Biochemist: A methionine on a target helix stands out at this site, a greasy side chain among many arginines and lysines. The target is the prokaryotic-type class I peptide chain release factors domain-containing protein from Candidatus Chisholmbacteria, possibly just one domain.

Its sequence: MDYDDELEEQEKRRRRKRARKHRPHVVTESSKHSRRNRIVALKRERVAEAKDSLKRHLGRFADIKTDQGKRQAQAYIQWVSSSLKKREPSVNLDDIHFQYSLSSKPGGQHVQKNRTSCKATHLPTMIGVRNEEERSSVQNKSNALKQLYERLVDHLRLWMIVSGGTQDRNTEEIVMEMLHESQ

The starting 91-residue minibinder: MKYDKEQKEQEQKIKEAMFKAYFTGDEKYDNEVIDLFLEYFKKFLNSGNKNDPDKYQTMKNLLLDIAIVLNEDAVDKLFDKMEEELEKKKK

Predicted complex (target, then binder):
Amino acid sequence: MDYDDELEEQEKRRRRKRARKHRPHVVTESSKHSRRNRIVALKRERVAEAKDSLKRHLGRFADIKTDQGKRQAQAYIQWVSSSLKKREPSVNLDDIHFQYSLSSKPGGQHVQKNRTSCKATHLPTMIGVRNEEERSSVQNKSNALKQLYERLVDHLRLWMIVSGGTQDRNTEEIVMEMLHESQ
Amino acid sequence: MKYDKEQKEQEQKIKEAMFKAYFTGDEKYDNEVIDLFLEYFKKFLNSGNKNDPDKYQTMKNLLLDIAIVLNEDAVDKLFDKMEEELEKKKK
Repeated sequence: MDYDDELEEQEKRRRRKRARKHRPHVVTESSKHSRRNRIVALKRERVAEAKDSLKRHLGRFADIKTDQGKRQAQAYIQWVSSSLKKREPSVNLDDIHFQYSLSSKPGGQHVQKNRTSCKATHLPTMIGVRNEEERSSVQNKSNALKQLYERLVDHLRLWMIVSGGTQDRNTEEIVMEMLHESQ
Repeated sequence: MKYDKEQKEQEQKIKEAMFKAYFTGDEKYDNEVIDLFLEYFKKFLNSGNKNDPDKYQTMKNLLLDIAIVLNEDAVDKLFDKMEEELEKKKK
């Protein structure tokens, strides 16, 4: 079979498929309008869920009336603003607090005697993870950092969802509003 | 195990493309999100993931996040293509 004949046959098949798609599943404007309305309703629910998730998270922050609470809020606002500008979570290792403890997993003498469990906390957001999958604290630290980054990505996505339609909304105003509502 | 790793990698690629589409407004990233999600969706339909409530919810949330960040015409295009895939599955 000649290669050129095969190519011509494939092109004829693609043309037939394109012609068929032109007609058989015509989506009317009324049908698209109805689908768009359903999507709008689902999007509103998703935005409300994202706002509630952010409020619950901020409810764990120190009281905004205290000096500690004000500093924590400012660090968080700076993190959100910086991360949105960078289009990725802004991560500075100086902002990550590491804590090592004995692993809760059953294991040999090494696991029972060595502080291999690693908790990594990103201080500006108070987002943290604990990893104790490995026997090495160095490996668990590396794993905890990867998991922490994934959580920071997910947290920033909540902000993207909440901020998506409000171009001139001030991040500080939004955060302060949520803090007052959660505290 | 290998299957879960591949799934997470696809999800991460979609999330990264969403950030690009949202922050740049460049139509090529809208199309990238559509292509990546459709590949993910096809695999979702052909696997046991569609029967797992947690995996189903993950896919649904990702779709809604995409619908929030993409323009209305791109969302229509995505849903048209998803409906196409669902019609193929009925056979």

Structural biologist: All the structures and binding outcomes here are computed estimates, not measurements. Each round makes substitutions in the template, the best binder so far.

Biochemist: If N61->S is the only difference from the start, does binding stay the same?

Structural biologist: No, it is predicted to decrease. N61, on binder helix 3, rests against target R46. The shorter serine hardly reaches it and the binder shifts, so the lost reach may matter.

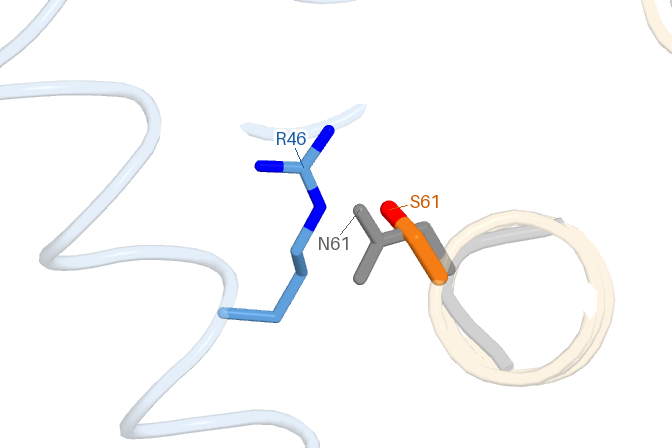
N61->S beside target R46, with the old side chain gray, the new one orange and target residues blue. The close-ups each come from a single predicted structure, whose polar contacts are dashed; the text follows the consensus of the predictions, so the two can differ.

Biochemist: Claim: D80->T makes a better binder than the template. Agree or disagree?

Structural biologist: Disagree; modelled binding is worse. D80, on helix 4, forms salt bridges with target K32 and R35. Threonine manages only a hydrogen bond to R35, probably a poor trade beside so much positive charge.

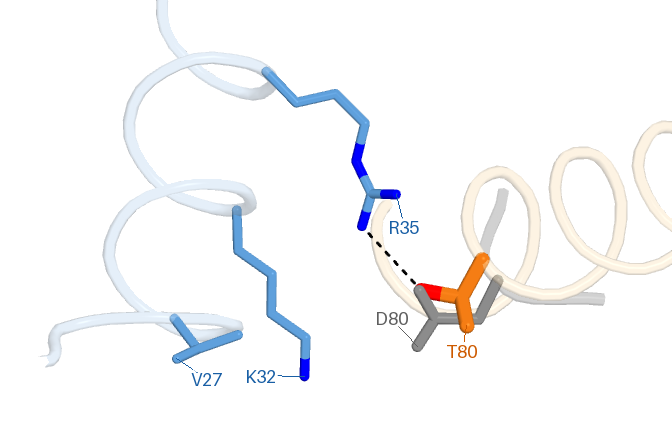
D80->T with target V27, K32 and R35.

Biochemist: Does L63->F hurt or help?

Structural biologist: It helps in the prediction and becomes the template. Neither side chain at this helix 3 position steadily touches the target, so the effect looks indirect. The binder resettles: its M18 meets target M160, and its Y22 hydrogen-bonds to the backbone of target G164, although D80 loses target K32.

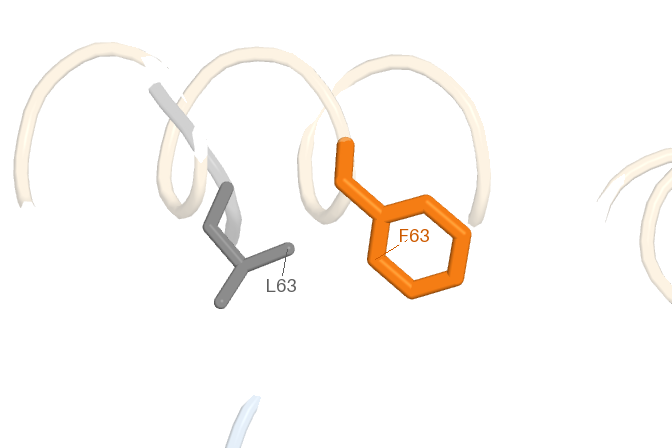
L63->F, with no target residue near enough to draw.

Biochemist: With Y22->F as the only change, is binding the same?

Structural biologist: No, it is expected to fall. Either ring in this binder loop lies against target M160 and G164, but phenylalanine lacks the hydroxyl that bonds to G164. That may explain it, though binder E72 also loses its salt bridge to target R36.

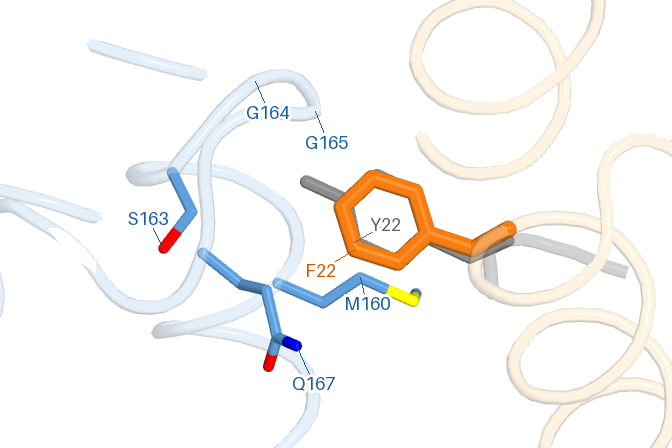
Y22->F with target M160, S163, G164, G165 and Q167.

Biochemist: Suppose I claim M18->L beats the template.

Structural biologist: I disagree; it is predicted to bind worse. Leucine on helix 1 still touches target M160, but the binder moves and its Y22 loses the bond to G164. The branched side chain perhaps fits less easily than flexible methionine.

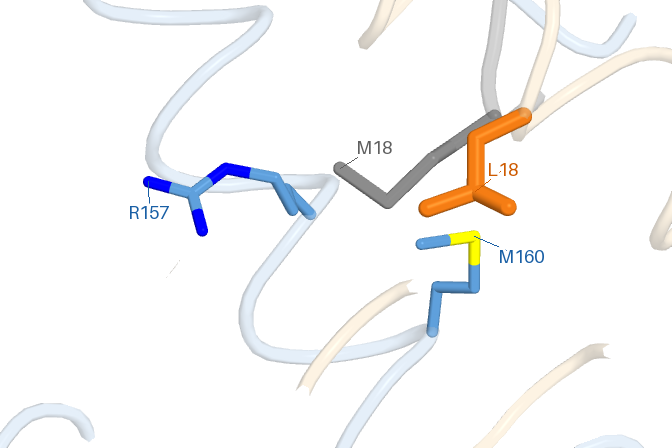
M18->L with target R157 and M160.

Biochemist: Say whether F19->N/E72->Q hurts or helps.

Structural biologist: It helps computed binding, and both substitutions carry forward. On helix 1, F19 lies against target R87, L156, R157 and M160; asparagine keeps M160 and hydrogen-bonds to the backbone of target V153. On helix 4, glutamine stays against target R36 but gives up the salt bridge. As the binder shifts, its K20 pairs with target E88 and its E16 meets V153, while Y22 leaves G164. This round alone cannot divide the credit.

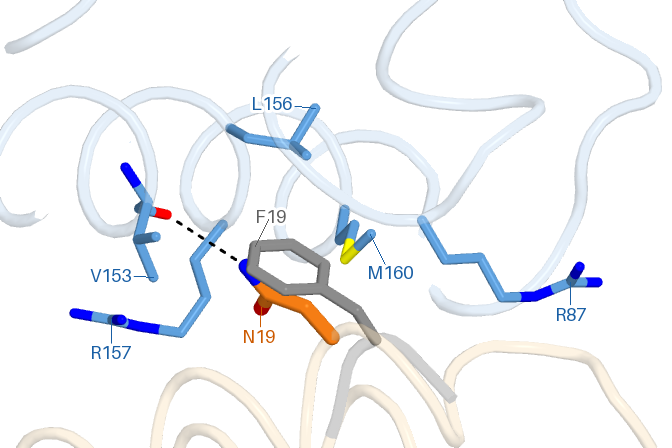
F19->N with target R87, V153, L156, R157 and M160.

Biochemist: Would Q12->N/F79->I leave binding unchanged?

Structural biologist: No, predicted binding drops sharply. Q12 on helix 1 leans on target E150, which asparagine only grazes. F79 on helix 4 covers target R35 and I39, whereas isoleucine reaches only R35. Both smaller side chains lose contact, and either could be responsible.

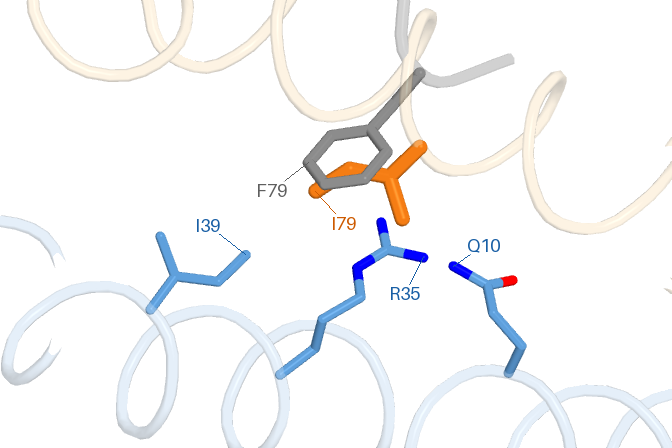
F79->I with target Q10, R35 and I39.

Biochemist: Claim: Y22->F improves the current template. Agreed?

Structural biologist: No, it is predicted to be far worse. Here Y22 touches target M160 and G165 and bonds through its own backbone to target R87. The variant cannot be placed reliably. Phenylalanine could in principle make all those contacts, so they don't explain the loss.

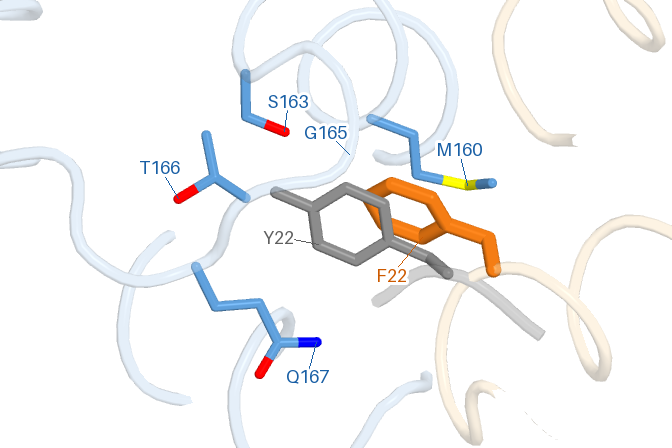
Y22->F with target M160, S163, G165, T166 and Q167.

Biochemist: Is K20->A a help or a hindrance?

Structural biologist: A major hindrance, by prediction. Alanine removes helix 1's salt bridge to target E88 and makes no lasting contact. The binder repositions, also losing contacts with target E150 and V153, which suggests that the charge pair holds this helix in register.

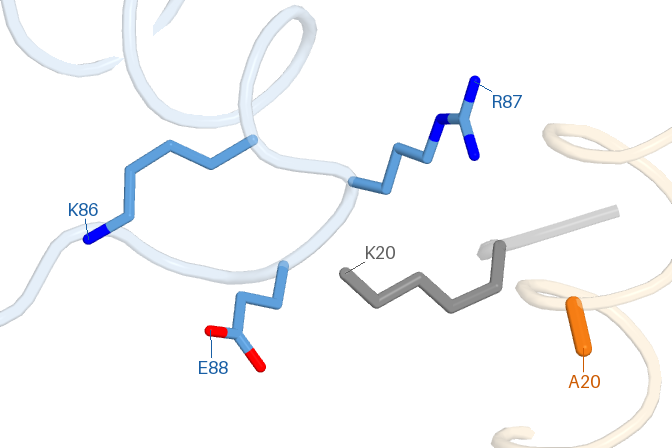
K20->A with target K86, R87 and E88.

Biochemist: If only N61->D differs, does binding hold steady?

Structural biologist: No, modelled binding falls steeply. N61 now just brushes target R46, and aspartate makes no stable contact despite its complementary charge. The binder shifts and its V69 loses target I161, but the local contacts hardly explain so large an effect.

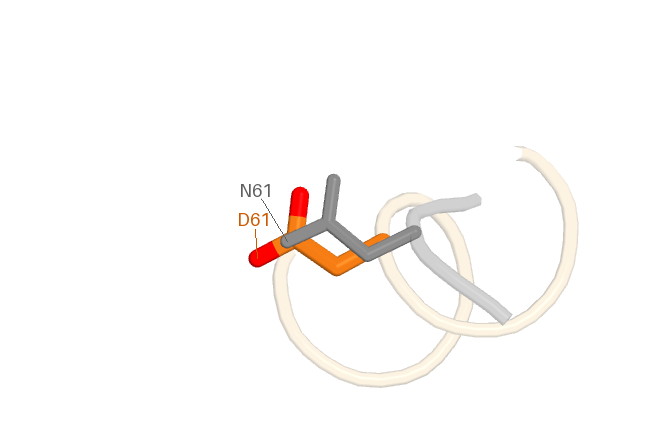
N61->D, with no target residue near enough to draw.

Biochemist: Agree or disagree: Y22->R/F79->H binds better than the template.

Structural biologist: Disagree; it is expected to bind far worse. There is no trustworthy placement from which to read new contacts. More polar side chains may poorly replace Y22 against target M160 and F79 against target I39, but their effects can't be separated.

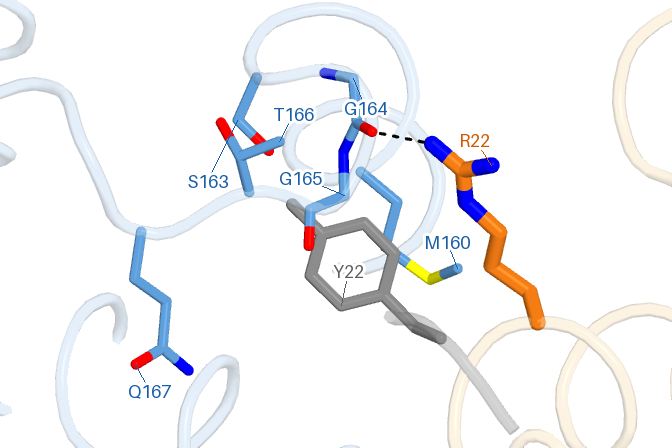
Y22->R with target M160, S163, G164, G165, T166 and Q167.

Biochemist: Does the reversal N19->F hurt or help?

Structural biologist: It hurts predicted binding. Phenylalanine touches more of the target, spanning R87, V153, L156, R157 and M160, yet the hydrogen bond to V153 disappears, as does binder K20's bridge to target E88. With Q72 held constant, this round isolates a preference for asparagine, plausibly through those polar links.

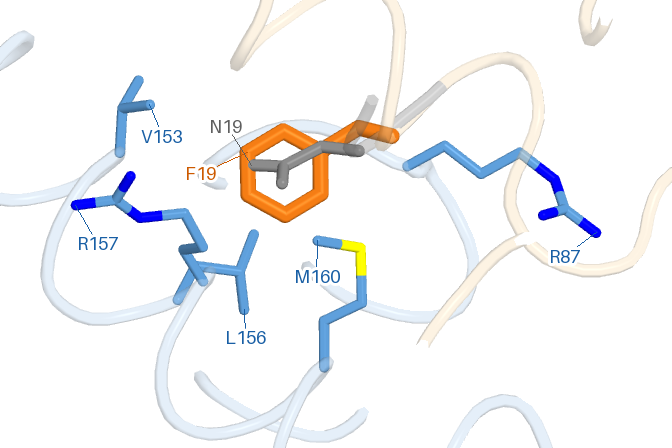
N19->F with target R87, V153, L156, R157 and M160.

Biochemist: Would binding be the same with Y22->I/F79->H?

Structural biologist: No, computed binding is much weaker, and no dependable arrangement emerges. Isoleucine removes the ring beside target M160, and histidine is smaller and more polar than the phenylalanine against target R35 and I39. Either or both may be at fault.

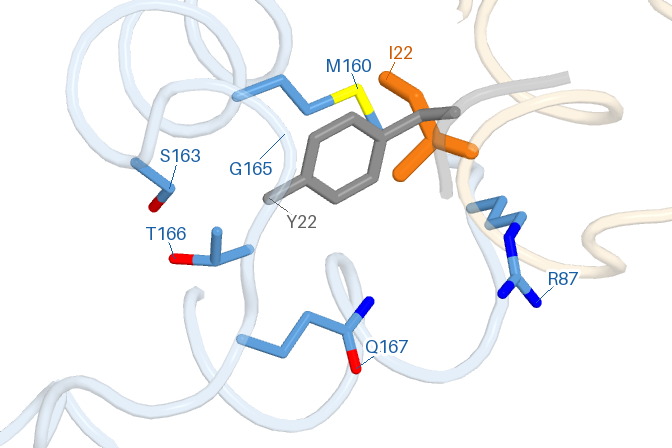
Y22->I, laid onto the template's pose, with target R87, M160, S163, G165, T166 and Q167.

Biochemist: Claim: A67->M/E83->S outdoes the template. Your view?

Structural biologist: I disagree; predicted binding is far worse, and the variant's position is uncertain. A67 on helix 3 skims target I39 and K43, where methionine might crowd. E83 on helix 4 forms a salt bridge with target R35, which serine cannot supply.

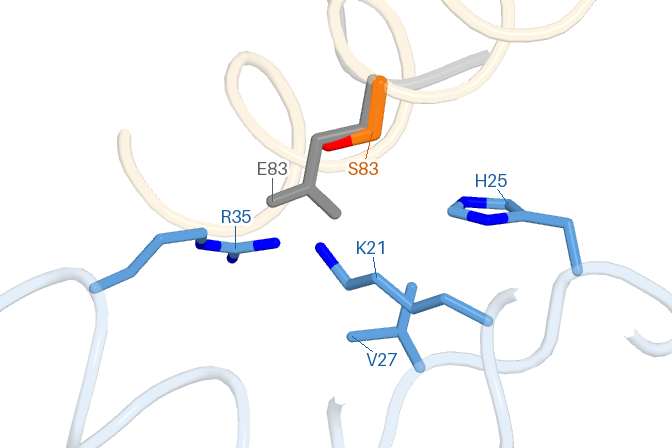
E83->S, laid onto the template's pose, with target K21, H25, V27 and R35.

Biochemist: Say whether D65->Y/A67->G hurts or helps.

Structural biologist: It hurts greatly in the prediction, leaving no convincing complex. D65 on helix 3 bridges target R46 and R157 and touches target I161. Tyrosine swaps that charge for bulk, while glycine may loosen the helix. Neither substitution is tested alone.

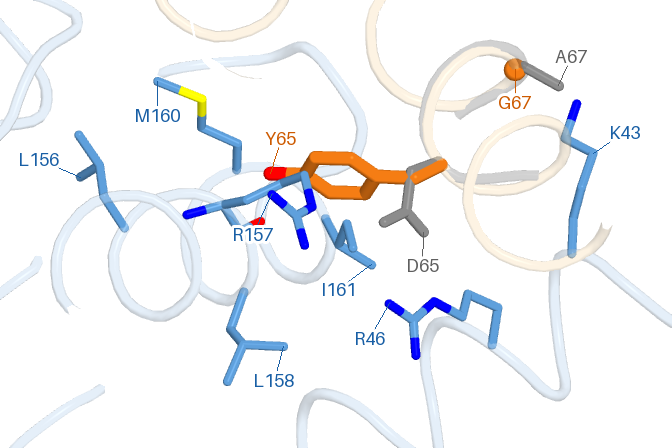
D65->Y/A67->G, laid onto the template's pose, with target K43, R46, L156, R157, L158, M160 and I161.

Biochemist: Which design comes out best overall?

Structural biologist: The one carrying F19->N/L63->F/E72->Q. It is predicted to bind far better than the start, with a confidently modelled interface.

Its sequence: MKYDKEQKEQEQKIKEAMNKAYFTGDEKYDNEVIDLFLEYFKKFLNSGNKNDPDKYQTMKNLFLDIAIVLNQDAVDKLFDKMEEELEKKKK

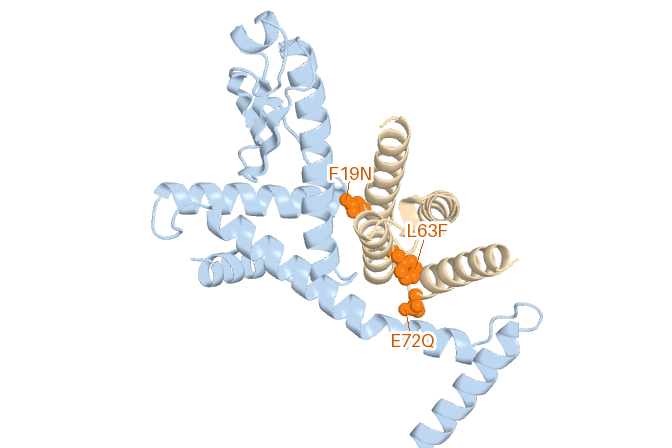
The whole final complex, with the target pale blue, the binder pale orange and the side chains that differ from the start as orange spheres.

Biochemist: So what does this target want from a binder?

Structural biologist: The predictions favor acids facing its arginines: binder D65 at target R46 and R157, and binder D76, D80 and E83 around target R35, though only D80 is tested alone. Hydrophobic side chains fill in nearby, with binder L64, I68, V69 and F79 covering target I39, L42, M160 and I161.

On helix 1 they favor asparagine at 19 for the target's V153 backbone and lysine at 20 for its E88. They also favor the binder's loop tyrosine at 22 beside target M160 and, indirectly, phenylalanine at 63.

They argue against replacing binder Y22, even with phenylalanine, removing the charge of K20 or D80, putting serine or aspartate at 61, or putting leucine at 18. Replacing F79 also looks risky, though that evidence comes only from paired substitutions.